The target is a DUF1893 domain-containing protein from the Parcubacteria group.

Target sequence: MDLQYFVDKKLTFVLIKRNRVIYKSKKQRLAPLLFCLGKYKAQMRGATVFDKVVGRAAALLLVYGGVKKVMAPLISRGALAILKRGGAEVEYGERVENILNRLGDDLCSMEKLSQGKNAFKFAKIMKIRYNISRRKDSSRLAKIIKGQESADFYLIGSKIWLKAEVAK

Starting nanobody, numbered sequentially along the chain: EVQLVESGGGLVQPGGSLRLSCAASGYSIFYYTVGWYRQAPGKGREFVAAIRILGGTYYADSVKGRFTISRDNSKNTVYLQMNSLRAEDTAVYYCAAERVSDEDTEYWGQGTQVTVSS

Here is the predicted structure of the unmutated complex.
């Protein structure tokens, strides 16, 4: 699998270990990565990950997961630095300065949240936030349990909706 | 090294349509932002349209709503569909492939003539 195939199939995340696809998703944002850090933590060490858009938030989580190689159609300058410092090989299509919100005028909420944090601290924060978002609606929880590969974060009582949106 | 060849230009009446092709060889066009530029006689080169690797498109105001850029990575080709052509669209059209990386690269085609005339 290469970057062209990944983009052409409209995938957003793929985890590969020893030339086997462990997990793939078309779900947006950080949900596939967070799911894999929970369910496939052992397999992520030394793995290759394809991730459609890699900002600082994704890079910190990928370093925490011990990923060996990252394939990213779109990566930010800060994310590239984090991955290289973390020892990961990186192949990318386009490097941008920042990952912005949908309006293109500000950093997305996950980029803001990741500032000033190392990979371990950020992964702990995101595990807590992810676990909170999964507990609130039994019908939504049942959908997640039925093996939906990533969760769309949505409003669970007015406070839990995560807008981890990636500007294009 | 990427080589770009434009085709599809020609003579067309006002209101007509043309589809330009920018065929790449030597390397995959996937890794590049591809743009179309045009140059009318006696004028500077002007931006027309661009498409990024994830599909984002950008257009000059003068062509918005009339021109559509698209990308087919399996054919290693980028297209410019030009509709509702006007006399002021007469120019040589160039495609350019750019990759912003640690070592920036930029390649240009040789151009294809578009003439809009009664």
């Amino acid at each position: 699998m290469d970057l062209q195939y990944f983009v052409d199939k409209k995938l957003t995340f793929v985890l590969i270990k020893r030339n086997r696809v462990i997990y793939k998703s078309k779900k947006q944002r950080l949900a596939p990565l967070l799911f894999c850090l929970g369910k496939y933590k052992a397999q992520m060490r030394g793995a290759t990950v394809f991730d459609k858009v890699v900002g600082r938030a994704a890079a910190l989580l990928l370093v925490y997961g011990g990923v060996k190689k990252v394939m990213a159609p779109l990566i930010s300058r800060g994310a590239l630095a984090i991955l290289k410092r973390g020892g990961a090989e990186v192949e990318y299509g386009e490097r941008v300065e920042n990952i912005l919100n949908r309006l293109g005028d500000d950093l997305c909420s996950m980029e803001k949240l990741s500032q000033g944090k190392n990979a371990f601290k950020f992964a702990k924060i995101m595990k807590i936030r992810y676990n909170i978002s999964r507990r609130k609606d039994s019908s939504r929880l049942a959908k997640i349990i039925k093996g939906q590969e990533s969760a769309d974060f949505y409003l669970i009582g007015s406070k839990i909706w995560l807008k981890a949106e990636v500007a294009k | 090294e990427v080589q770009l060849v434009e085709s599809g230009g020609g003579l067309v009446q006002p209101g007509g349509s043309l589809r330009l092709s920018c065929a790449a060889s030597g390397y995959s066009i996937f890794y590049y932002t591809v743009g179309w530029y045009r140059q009318a006689p006696g004028k500077g080169r002007e931006f027309v349209a661009a498409i990024r690797i994830l599909g984002g498109t950008y257009y000059a105001d003068s062509v918005k709503g009339r021109f559509t850029i698209s990308r087919d990575n399996s054919k290693n080709t980028v297209y410019l569909q030009m509709n509702s052509l006007r006399a002021e669209d007469t120019a040589v059209y160039y495609c350019a492939a750019e990759r912003v990386s640690d070592e920036d690269t930029e390649y240009w085609g040789q151009g294809t003539q578009v003439t809009v005339s009664s």

All structures and binding outcomes here are computational estimates, and none has been measured.

## Design 1

The variant with Ser28 to Gly (CDR1) and Arg52 to Thr (CDR2) is predicted to bind less avidly than the parent sequence, here the starting nanobody. The mutations remove a hydrogen bond to target Gln4 and a salt bridge with target Glu94, and no reliable pose emerges.

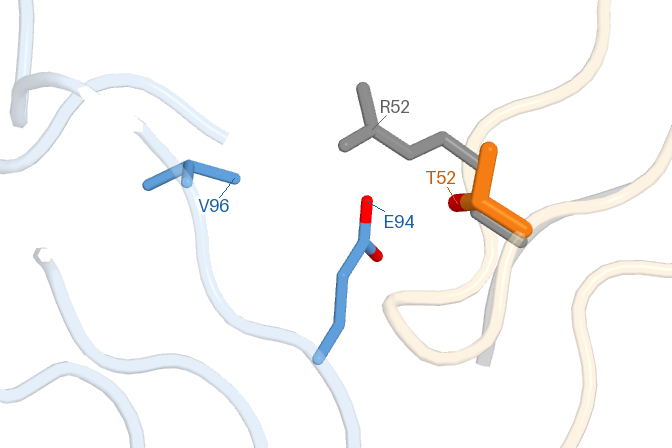
Arg52 to Thr overlaid on the parent pose near Glu94 and Val96, with the old side chain gray, the new one orange and target residues blue. Throughout, dashed lines are the polar contacts of just the one model drawn; the discussion ignores those that don't recur across predictions.

## Design 2

With Phe30 to Asp and Thr33 to Asp in CDR1, the target is predicted to be engaged worse than by the parent sequence. Phe30 lies against Leu3, Gln4 and Val7 on a target helix, while Thr33 grazes target Glu94. The new pose is uncertain, but carboxylates plausibly suit neither a largely nonpolar patch nor an acidic neighbor.

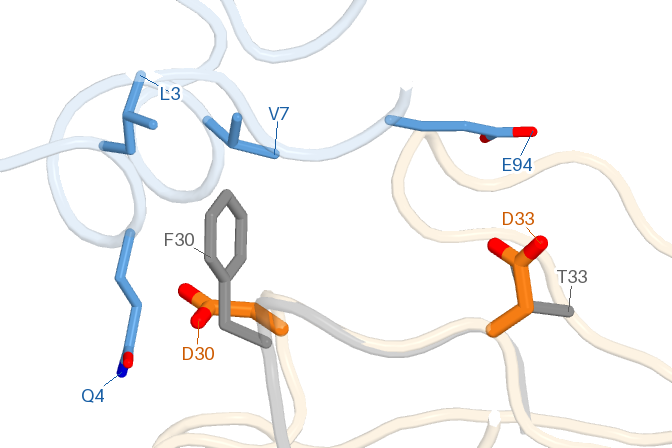
Phe30 to Asp and Thr33 to Asp overlaid on the parent pose, with target Leu3, Gln4, Val7 and Glu94.

## Design 3

According to the prediction, combining Phe30 to Tyr with Ile53 to Trp (CDR2) weakens binding. Ile53 rests against target loop residues Pro73 and Gly93. A bulky indole there, or an added hydroxyl beside the helix, may fit poorly, though the variant cannot be placed reliably.

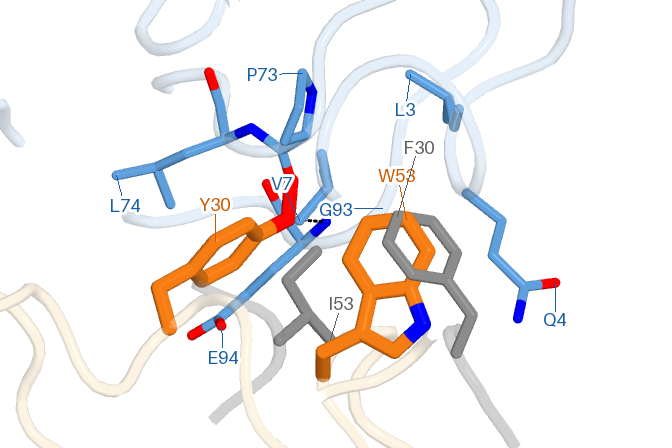
Phe30 to Tyr and Ile53 to Trp, with target Leu3, Val7, Pro73 and Gly93.

## Design 4

The variant with Tyr31 to Thr (CDR1) and Arg99 to Ser (CDR3) is expected to bind less avidly than the parent sequence. Tyr31 brushes target Leu3 and Glu91 through Gly93, and Arg99 hydrogen-bonds to the backbone of target Tyr92. The shorter replacements may fall out of reach, and no dependable pose is found.

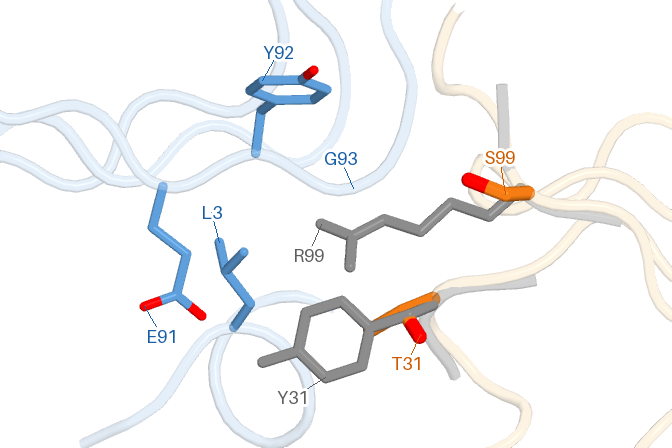
Tyr31 to Thr and Arg99 to Ser overlaid on the parent pose, with target Leu3, Glu91 and Tyr92.

## Design 5

With Asp102 to Glu in CDR3, the target is predicted to be engaged better, and this becomes the parent sequence. Both residues form a salt bridge with target Lys84 and a hydrogen bond from their own backbone to target Tyr92. Glutamate gives up a second salt bridge, with target Arg95, so the contacts do not explain the gain. Its extra methylene may allow a more relaxed approach to Lys84.

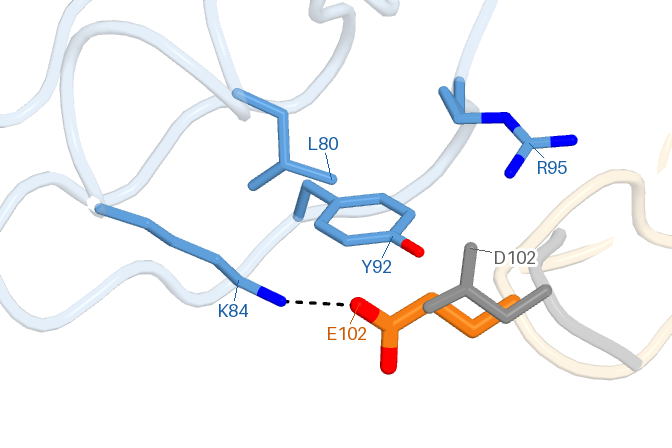
Asp102 to Glu, with the old binder overlaid on the new pose beside target Lys84, Tyr92 and Arg95.

## Design 6

According to the prediction, the Arg52 to Tyr variant binds far worse than the parent sequence and has no well-defined pose. Neutral tyrosine cannot replace the salt bridge with target Glu94, which suggests that this charge pair anchors CDR2.

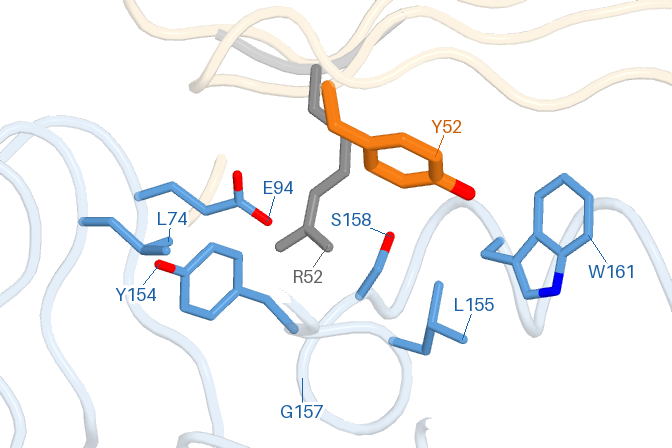
Arg52 to Tyr overlaid on the parent pose, with target Leu74, Glu94 and Leu155.

## Design 7

The Ile53 to Pro variant is predicted to bind much less avidly than the parent sequence. Its placement is uncertain. Proline removes the branched side chain that meets target Pro73 and Gly93, and its constrained backbone may also distort CDR2.

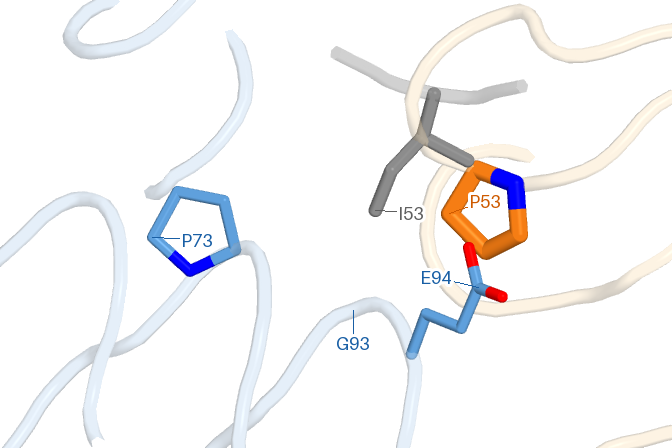
Ile53 to Pro, with target Pro73, Gly93 and Glu94.

## Design 8

With Thr33 to Val and Val100 to Asn (CDR3), predicted binding improves, and both mutations are carried forward. Val33 trades a glancing contact with target Glu94 for nonpolar contact with target Ile160. Asn100 keeps the main-chain hydrogen bond with target Arg95, and now lies against Glu94 and hydrogen-bonds to it. Binder Glu102 also settles against Arg95. Either mutation could account for the gain.

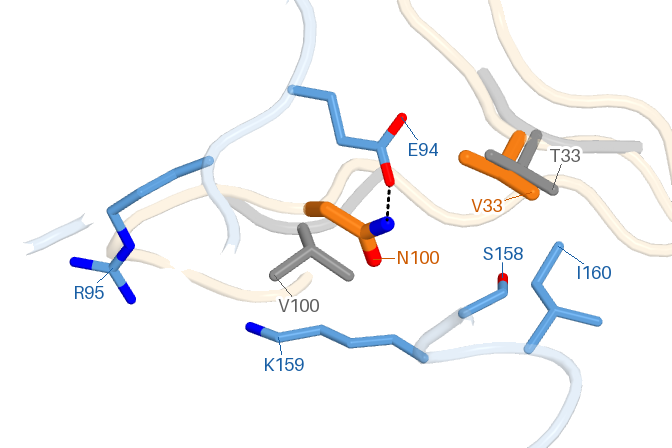
Thr33 to Val and Val100 to Asn, with target Glu94, Arg95 and Ile160.

## Design 9

According to the prediction, the variant with Gly35 to His (CDR1) and Tyr58 to Trp (CDR2) binds worse than the parent sequence. The original residues only skim target Ile160 and Leu155, respectively. Neither larger replacement holds a lasting contact, and the nanobody shifts, perhaps to accommodate the bulk.

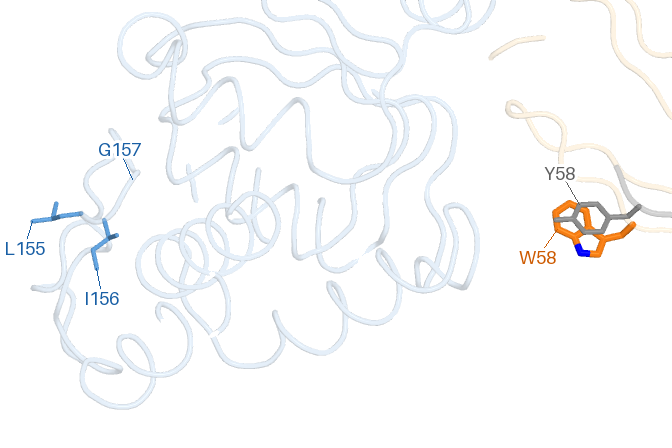
Tyr58 to Trp, with target Leu155, Ile156 and Gly157.

## Design 10

The variant with Leu54 to His and Tyr58 to Phe, both in CDR2, is expected to bind far less avidly, and no credible pose results. Leu54 nestles among target Val7, Lys52, Pro73 and Leu74, a mostly nonpolar site that may disfavor histidine. Tyr58 is peripheral, making Leu54 the likelier cause, although the effects are not separated.

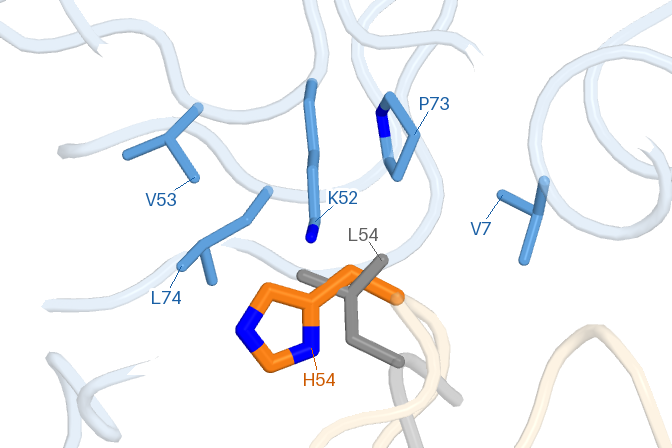
Leu54 to His, with target Val7, Lys52, Pro73 and Leu74.

## Design 11

With Glu98 to Val and Asn100 to Val in CDR3, the target is predicted to be engaged better, giving a new parent sequence. Glu98 contacts target Lys159 and Ile160 and hydrogen-bonds to the latter's backbone, whereas Val98 makes a hydrophobic contact with target Leu162. Val100 loses the hydrogen bond to target Glu94 but stays against it and keeps the main-chain bond with Arg95.

The pose shifts, bringing binder Arg52 and the Ile53 backbone into new contacts with Glu94, while Ile53 leaves target Pro73 and Glu102 leaves Arg95. The gain cannot be assigned to one mutation.

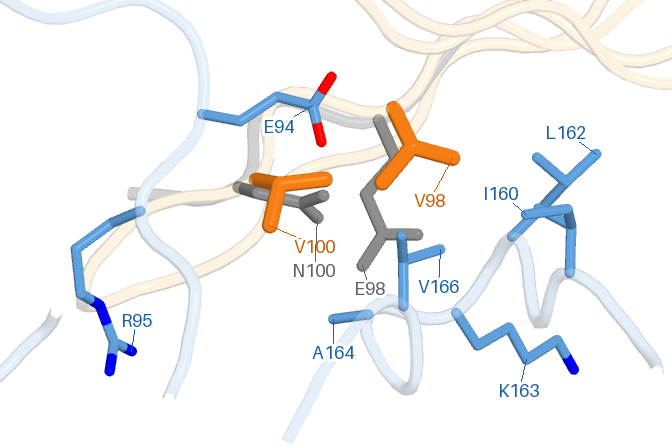
Glu98 to Val and Asn100 to Val, with target Glu94, Arg95, Ile160 and Leu162.

## Design 12

According to the prediction, the variant with Val100 to Asn and Asp104 to Pro (CDR3) binds better than the parent sequence, which it replaces. Asn100 regains its hydrogen bond to target Glu94. The pose shifts again, returning binder Glu102 to target Arg95 and undoing the extra Glu94 contacts of Arg52 and Ile53. Neither residue at binder position 104 contacts the target consistently, so any benefit from proline is probably indirect, perhaps through a stiffer loop.

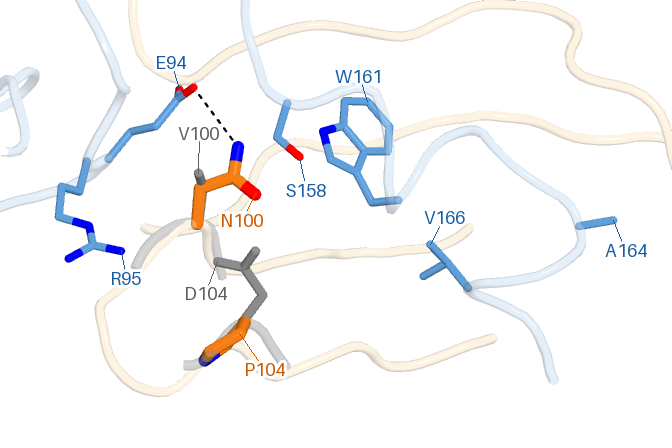
Val100 to Asn and Asp104 to Pro, with target Glu94, Arg95 and Trp161.

## Design 13

The variant with Ala50 to His (CDR2) and Ser101 to Gln (CDR3) is predicted to bind less avidly than the parent sequence. His50 makes a marginal new contact with target Trp161. Gln101 lies against target Tyr92 as serine does and adds a hydrogen bond to its backbone, but binder Arg99 loses its own bond there, possibly through competition. The pose shifts, and a salt bridge gained between Glu102 and target Arg95 does not appear to compensate.

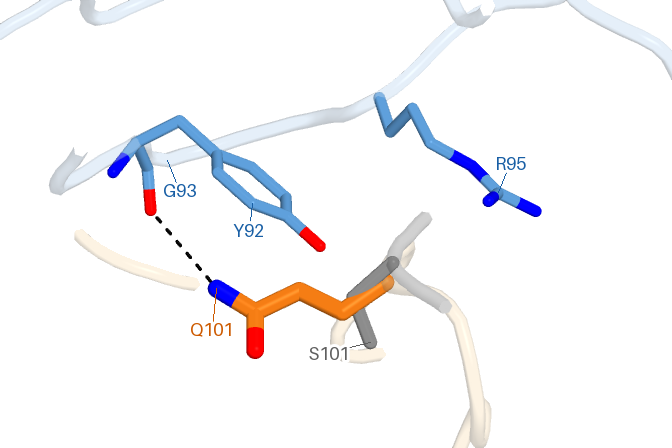
Ser101 to Gln, with target Tyr92, Gly93 and Arg95.

## Design 14

With Phe30 to Pro and Tyr31 to Leu, the target is predicted to be engaged far worse than by the parent sequence. Pro30 retains target Gln4 but loses Leu3 and Val7. Leu31 reaches Leu3 but cannot make the hydrogen bond that Tyr31 now forms with target Glu91.

In the shifted pose, framework Asn73 exchanges contact with Gln4 for a hydrogen bond to target Asp8, Ile53 regains target Pro73, and Glu102 pairs with target Arg95. The CDR1 losses seem to outweigh these gains.

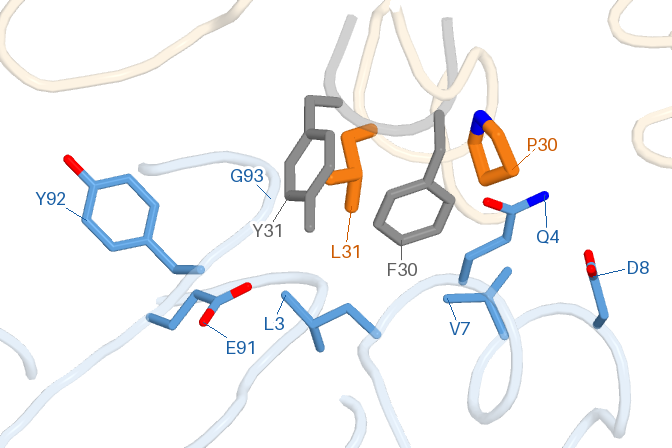
Phe30 to Pro and Tyr31 to Leu, with target Leu3, Gln4, Val7 and Glu91.

## Design 15

According to the prediction, the Arg52 to Leu variant binds far worse than the parent sequence. The salt bridge with target Glu94 gives way to faint contacts with target Phe153 and Leu155, and the nanobody moves, bringing its Phe47 against target Trp161 and Glu165. As with threonine and tyrosine, the missing positive charge is a plausible cause.

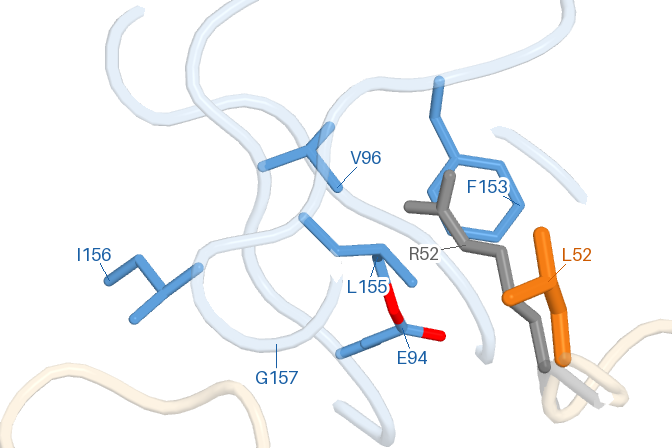
Arg52 to Leu, with target Glu94, Phe153 and Leu155.

## Final sequence and target preferences

Design 12 is the best overall and is predicted to bind far better than the starting nanobody, with moderate confidence in its interface. It carries Thr33 to Val, Glu98 to Val, Val100 to Asn, Asp102 to Glu and Asp104 to Pro.

Final sequence: EVQLVESGGGLVQPGGSLRLSCAASGYSIFYYVVGWYRQAPGKGREFVAAIRILGGTYYADSVKGRFTISRDNSKNTVYLQMNSLRAEDTAVYYCAAVRNSEEPTEYWGQGTQVTVSS

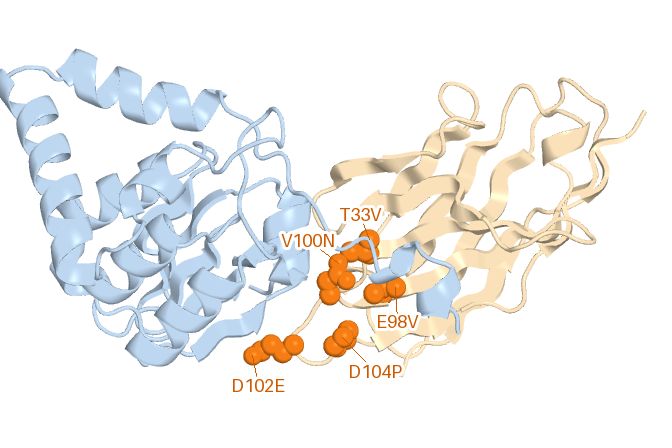
The final complex, with the target pale blue, the binder pale orange and side chains that differ from the start as orange spheres.

The predictions favor polar partners along the target's Glu91 to Arg95 stretch. The clearest requirement is the positive charge of binder Arg52 opposite Glu94, which is also met by Val33 and Asn100. Binder Tyr31 hydrogen-bonds to Glu91, Arg99 to the Tyr92 backbone, and the Asn100 main chain to Arg95. Glutamate is preferred to aspartate at binder position 102, facing target Lys84.

The target's nonpolar surfaces appear to favor binder Phe30 against Leu3 and Val7, Ile53 beside Gly93, and Leu54 against Pro73 and Leu74. Support for Phe30, Leu54 and the new residues at 33, 98, 100 and 104 comes only from paired mutations.

The predictions argue against neutralizing Arg52 or placing proline at 53. More tentatively, they disfavor acids at 30 and 33, shorter side chains at 31 and 99, and added bulk at 35, 50, 53, 58 and 101.